The target is a PaaI family thioesterase from a Rhodocyclaceae bacterium.

Target sequence: MHLIRASMPVIEHGRTEIHVPHWDGVEQQHGFVHGGVVGMIADSAAGYAAMTVVPATASVLTVEYKMNLVAPADGEKLIARGSVLRPGRTLIVTRAEVFAVTDTRETLCALMQQTIMVMHGKAEK

Starting nanobody, numbered sequentially along the chain: QVQLVESGGGLVQPGRSLRLSCAASGYTLSNHITAWYRQAPGKQRELVASILPGGITIYADSVKGRFTISRDNGKNTVYLQMNSLKPEDTAVYYCNVGYGAYWGQGTQVTVSS

All structures and outcomes here are computed, and no experiment supports any statement about binding.

## Mutant 1: positions 50 and 52

Changing Ser50 to Asn and Leu52 to Phe in the binder's CDR2 gives a mutant that comes out behind the starting design in the prediction. Ser50 hydrogen-bonds to and packs against the target's helical Tyr48, while Leu52 rests on target Met40. The mutant has no reliable placement, so its new contacts are unknown. Both side chains grow and may crowd the helix. The starting design remains the current lead.

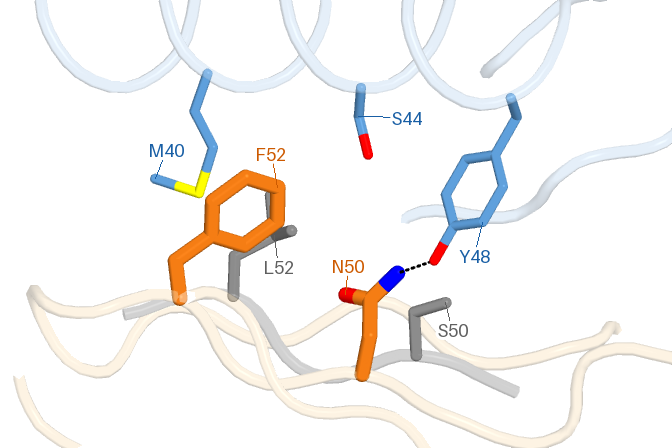
Ser50 to Asn and Leu52 to Phe near target Met40, Ser44 and Tyr48, with old side chains gray, new ones orange and target residues blue. In every panel, a dashed line is a polar contact in that particular model; the text counts only contacts that most of the models share.

## Mutant 2: positions 51 and 99

With Ile51 to Ser in CDR2 and Tyr99 to Val in CDR3, the binder is inferior by the score. Ile51 has no consistent target contact. Tyr99, however, packs against target Gly47, Tyr48 and Val60, hydrogen-bonds to Ser44 and pairs its backbone with that of Val60. Valine has neither the reach nor the hydroxyl, which may explain the uncertain pose, although losing Ile51 could also disturb the nanobody's own packing.

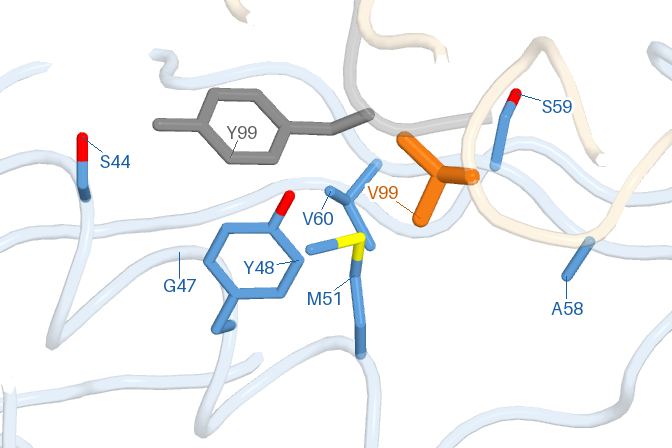
Tyr99 to Val beside target Ser44, Gly47, Tyr48 and Val60.

## Mutant 3: positions 54 and 98

Gly54 to Ala and Gly98 to Arg together leave the binder behind in the prediction. These glycines, in CDR2 and CDR3, only graze target Met40 and Val60, respectively, and the mutant cannot be positioned with confidence. Glycine permits tight turns and close approach, so either site may lack room for a side chain.

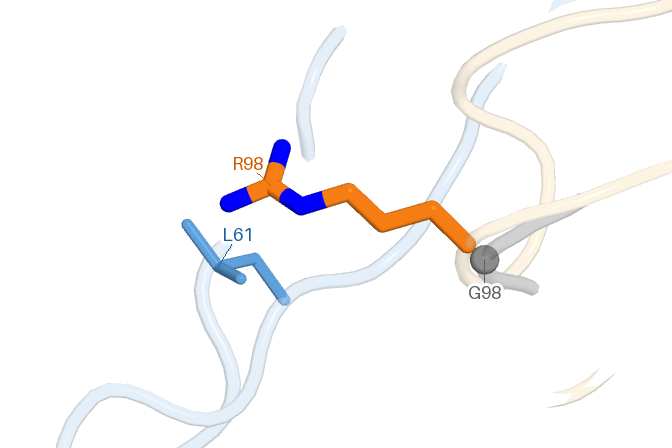
Gly98 to Arg near target Leu61, overlaid on the current lead's pose.

## Mutant 4: positions 31 and 59

The mutant carrying Asn31 to Lys and Tyr59 to Ile is far superior by the score. Position 31, in CDR1, makes no steady contact either way. In CDR2, Ile59 keeps the backbone hydrogen bonds to target Ala6 and Met8 but gives up tyrosine's packing on Arg5.

The contacts do not account for so large a gain. One possibility is that isoleucine, a beta-branched residue that favors extended conformations, steadies the pairing with the target strand. Both substitutions pass into the new current lead.

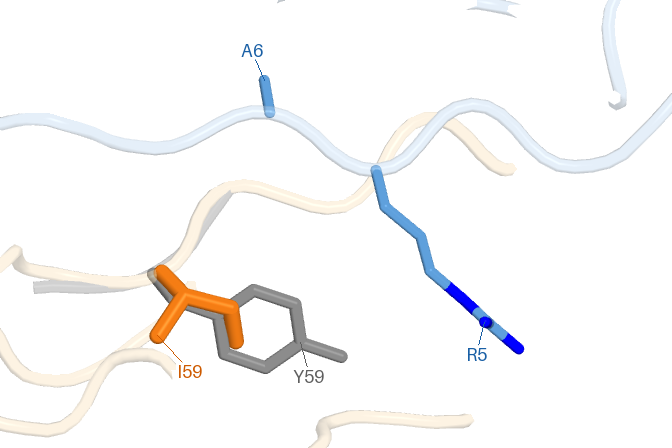
Tyr59 to Ile alongside target Arg5 and Ala6.

## Mutant 5: positions 35, 99 and 101

Combining Ala35 to Trp, Tyr99 to Val and Ala101 to Leu puts the mutant far behind the current lead in the prediction. The binder's two alanines only brush target Tyr48 and Ser59, respectively, while Tyr99 now also packs on target Met51. No dependable pose emerges. Valine probably leaves the tyrosine's site underfilled, and tryptophan may be too bulky beside Tyr48.

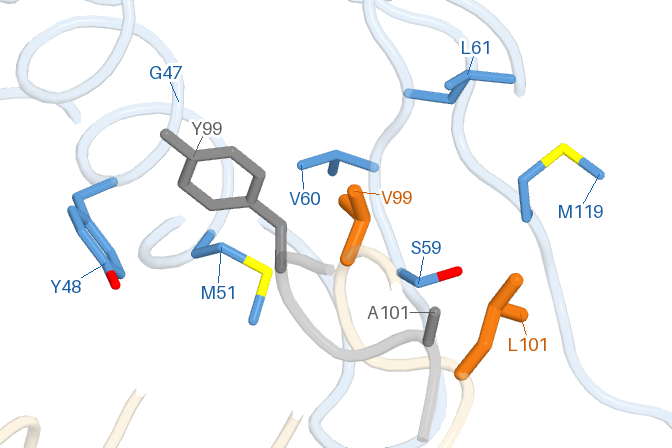
Tyr99 to Val and Ala101 to Leu near target Tyr48, Met51, Ser59 and Val60, overlaid on the current lead's pose.

## Mutant 6: positions 28 and 50

Thr28 to Ile with Ser50 to Pro comes out ahead in the prediction. Neither residue at CDR1 position 28 holds a target contact. In the current lead, Ser50 packs on target Tyr48 without its original hydrogen bond, and Pro50 keeps that packing. Elsewhere, binder Arg45 gains contact with target Ala56, and binder Ile58 with target Ala6.

Proline's compact, nonpolar ring plausibly suits an aromatic neighbor, though its effect cannot be separated from that of Ile28. This mutant becomes the current lead.

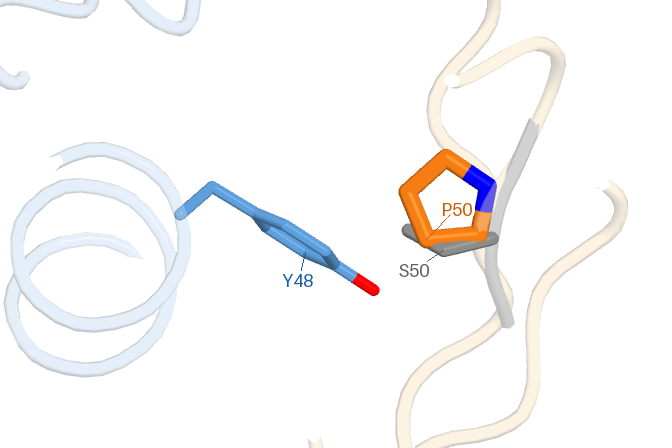
Ser50 to Pro against target Tyr48.

## Mutant 7: positions 57 and 99

By the score, the pairing of Thr57 to Asn and Tyr99 to Ser is far inferior. CDR2's Thr57 forms backbone hydrogen bonds with target Ile4 and Ala6, and its hydroxyl also bonds to the Ile4 backbone. Tyr99 by now holds its site through packing and backbone pairing, without the bond to target Ser44. The mutant's placement is unresolved, perhaps because asparagine fits the strand less well and serine cannot replace an aromatic surface.

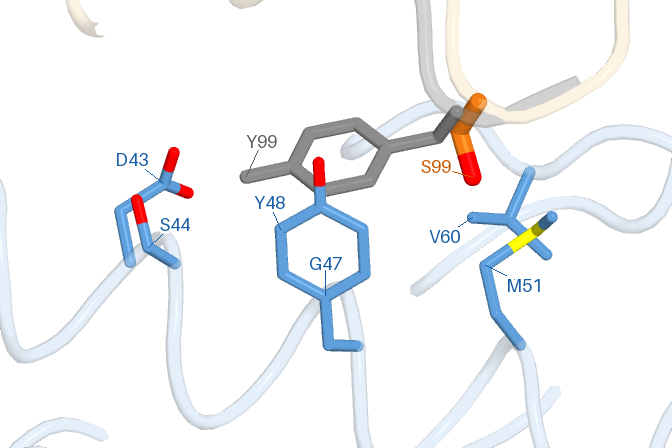
Tyr99 to Ser near target Gly47, Tyr48, Met51 and Val60, overlaid on the current lead's pose.

## Mutant 8: positions 57, 58 and 99

Here Thr57 to Ile, Ile58 to Val and Tyr99 to Arg drop the binder far behind in the prediction. Ile58 lies against target Ala6, Ser7, Met8 and Ile18, and valine offers that patch one carbon fewer. Ile57 lacks threonine's hydroxyl, and Arg99 brings charge to a largely nonpolar site. Any of these could matter, and there is no trustworthy pose to distinguish them.

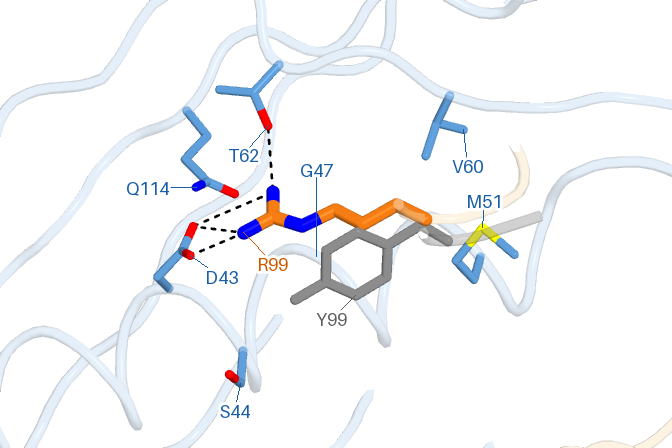
Tyr99 to Arg among target Asp43, Ser44, Met51 and Val60.

## Mutant 9: positions 33 and 100

Substituting Ile33 to Asp in CDR1 and Gly100 to Arg in CDR3 yields a mutant that is inferior by the score. Asp33 trades packing on target Tyr48 for a hydrogen bond to Ser44. Where glycine made only glancing contact, Arg100 packs on target Met51, Ala56 and Ser59 and bonds to the backbones of Met51 and Pro55.

Meanwhile, binder Arg45 loses its packing and hydrogen bond with target Ala56, and binder Ile59 loses its backbone bond to target Met8. The new polar contacts apparently do not repay these losses and the cost of stripping water from charged groups.

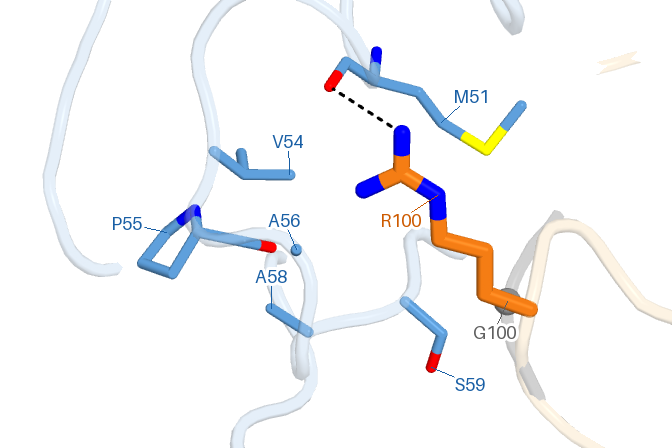
Gly100 to Arg beside target Met51, Pro55, Ala56 and Ser59.

## Mutant 10: positions 52 and 55

Two CDR2 substitutions, Leu52 to Tyr and Gly55 to Met, come out far behind in the prediction. Leu52 sits against target Met40 and Ser44, and Gly55 skims target Leu3 and Ile4. As with Phe52 earlier, a mutant with an aromatic ring at 52 finds no convincing pose. Space against the helix may be limited, though Met55 could share responsibility.

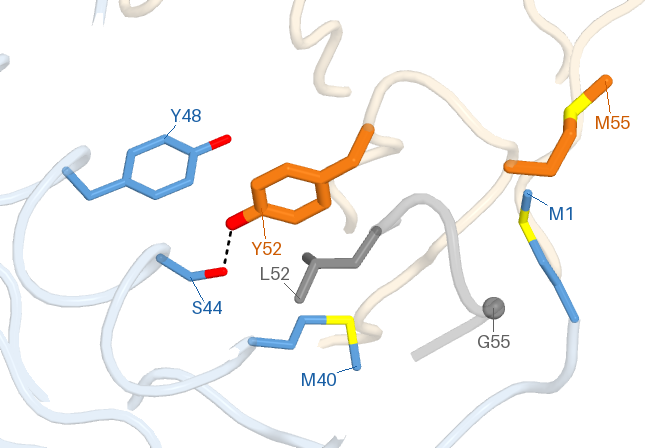
Leu52 to Tyr and Gly55 to Met with target Met1, Met40, Ser44 and Tyr48.

## Mutant 11: positions 56, 58 and 59

The set of Ile56 to Phe, Ile58 to Leu and Ile59 to Tyr is far inferior by the score. Ile56 packs on target Ile4 and Val37, Ile58 covers the patch around target Met8, and Ile59 pairs with the target backbone. All three substitutions remove beta-branching from this CDR2 strand, and the modelled complex becomes uncertain. Shape may therefore matter here as well as hydrophobicity.

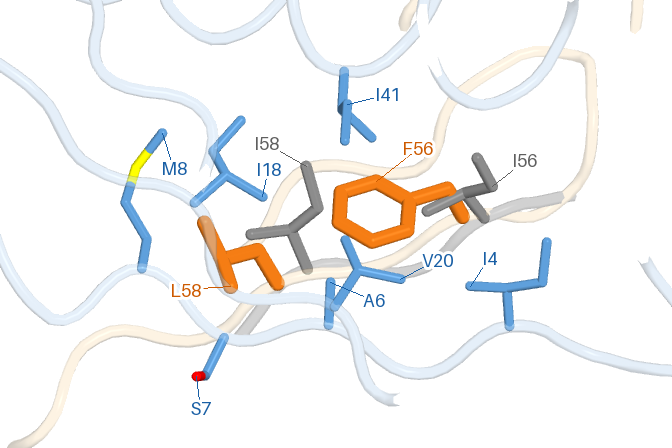
Ile56 to Phe and Ile58 to Leu near target Ile4, Ala6, Met8 and Ile18, overlaid on the current lead's pose.

## Mutant 12: positions 58 and 99

With Ile58 to Phe and Tyr99 to Asn, the prediction places the mutant far behind, without a settled pose. Phenylalanine may overfill the space by target Met8 and Ile18, while the small, polar asparagine probably cannot cover target Gly47, Tyr48, Met51 and Val60 as tyrosine does.

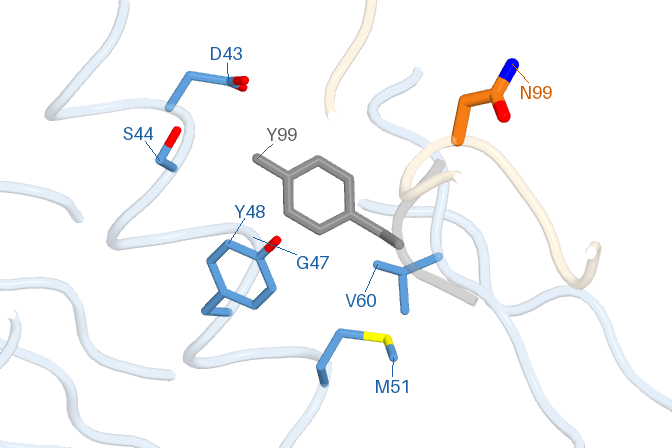
Tyr99 to Asn beside target Gly47, Tyr48, Met51 and Val60, overlaid on the current lead's pose.

## Mutant 13: positions 32, 55 and 101

His32 to Asn, Gly55 to His and Ala101 to Met make a mutant that is superior by the score. CDR1 position 32 still has no steady contact, and Met101, like alanine, only grazes target Ser59. His55 goes beyond glycine's light touch, packing on target Met1 and Leu3 and forming a backbone hydrogen bond with Ile4. Binder Arg45 stops packing on target Ala56.

Extending the strand pairing toward the target's N-terminus is the likeliest explanation, although His55 is not tested alone. All three substitutions carry into the current lead.

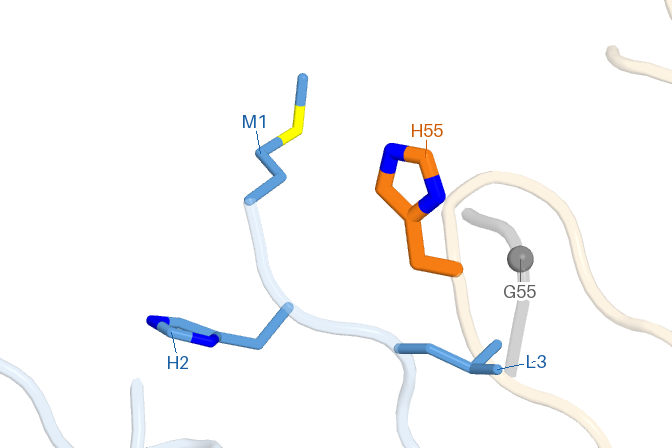
Gly55 to His next to target Met1, His2 and Leu3.

## Mutant 14: positions 56 and 99

Ile56 to Tyr, together with Tyr99 to Asn, proves far inferior by the score. Ile56 nestles among target Ile4, Val37 and Met40, where a larger ring with a polar tip may not fit. Asn99 again removes the aromatic side chain from the site by target Val60, and again the placement is unreliable.

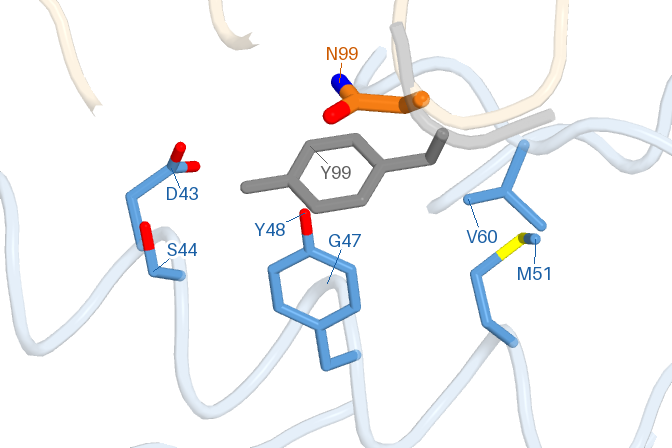
Tyr99 to Asn near target Ser44, Tyr48, Met51 and Val60, overlaid on the current lead's pose.

## Mutant 15: positions 50 and 58

Changing Pro50 to Phe and Ile58 to Tyr leaves the binder far behind in the prediction. The original residues already pack against the target, Pro50 on Tyr48 and Ile58 around Met8. Large rings at these sites may push the surfaces apart, though the pose is too uncertain to confirm this.

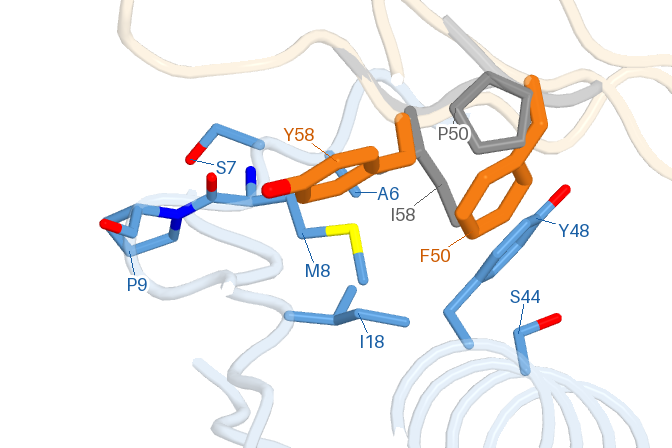
Pro50 to Phe and Ile58 to Tyr near target Met8, Ile18 and Tyr48, overlaid on the current lead's pose.

## Mutant 16: positions 56 and 58

The mutant with Ile56 to Leu and Ile58 to Asn is far inferior by the score and has no credible pose. Leucine keeps isoleucine's size but presents a different shape to target Ile4, Val37 and Met40. Asparagine, probably the more disruptive change, brings a polar amide to target Met8 and Ile18.

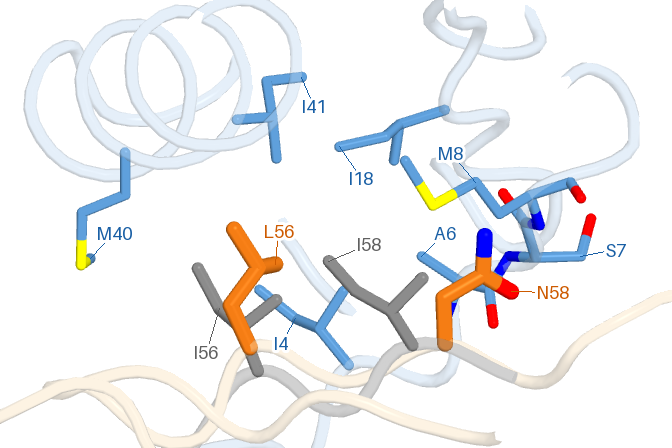
Ile56 to Leu and Ile58 to Asn among target Ile4, Met8, Ile18 and Met40, overlaid on the current lead's pose.

## Mutant 17: positions 33, 52 and 100

Ile33 to Val, Leu52 to Ile and Gly100 to Tyr come out far behind in the prediction, with the binder's position unresolved. Val33 shortens a side chain that packs on target Tyr48, and Ile52 reshapes one lying on Met40 and Ser44. Tyr100 adds bulk where glycine skims target Met51, Ala58 and Ser59. Since the Arg100 mutant also fares worse, a large residue here may disturb neighboring contacts.

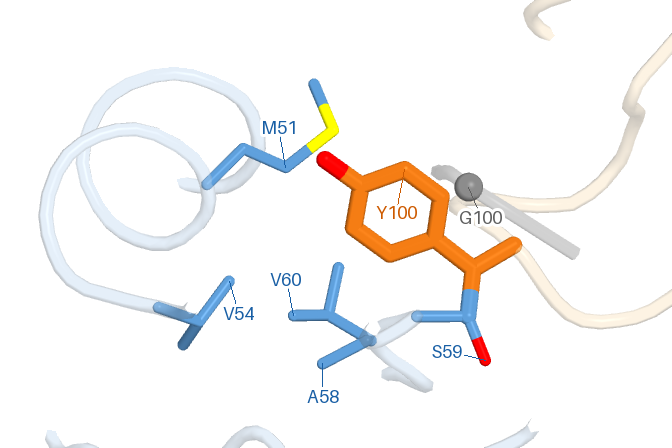
Gly100 to Tyr beside target Met51, Ala58, Ser59 and Val60.

## What this target wants from a binder

Mutant 13 is the best design overall, far ahead of the start in the prediction and with a confidently modelled interface. It carries Thr28 to Ile, Asn31 to Lys, His32 to Asn, Ser50 to Pro, Gly55 to His, Tyr59 to Ile and Ala101 to Met.

Final sequence: QVQLVESGGGLVQPGRSLRLSCAASGYILSKNITAWYRQAPGKQRELVAPILPGHITIIADSVKGRFTISRDNGKNTVYLQMNSLKPEDTAVYYCNVGYGMYWGQGTQVTVSS

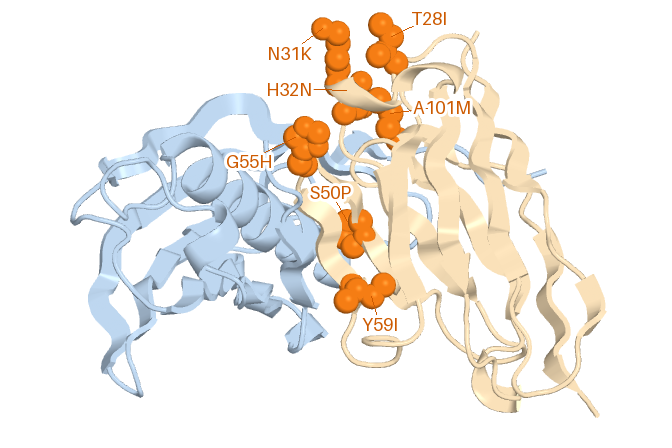
The final complex, with the target pale blue, the binder pale orange and side chains that differ from the start as orange spheres.

The predictions favor a CDR2 that pairs with the target's N-terminal strand, with binder His55, Thr57 and Ile59 making backbone hydrogen bonds along target Ile4, Ala6 and Met8. Threonine at 57 adds a hydroxyl bond, and isoleucines at 56 and 58 supply branched, nonpolar packing. Framework Asp61 and Lys64 rest on target Pro9 and Ser7.

Against the helical surface, they favor moderate, nonpolar side chains: binder Ile33, Leu47 and Pro50 around target Tyr48, and Leu52 on target Met40 and Ser44. The place for an aromatic ring is binder position 99, where tyrosine covers target Gly47, Tyr48, Met51 and Val60 and pairs with the Val60 backbone.

The predictions argue against replacing Tyr99 or Thr57, putting aromatic rings at 50, 52, 56 or 58, placing polar residues at 33 or 58, and adding bulk at Gly98 or Gly100. Because every mutant combines substitutions, these preferences are inferred from patterns, and none isolates a single residue.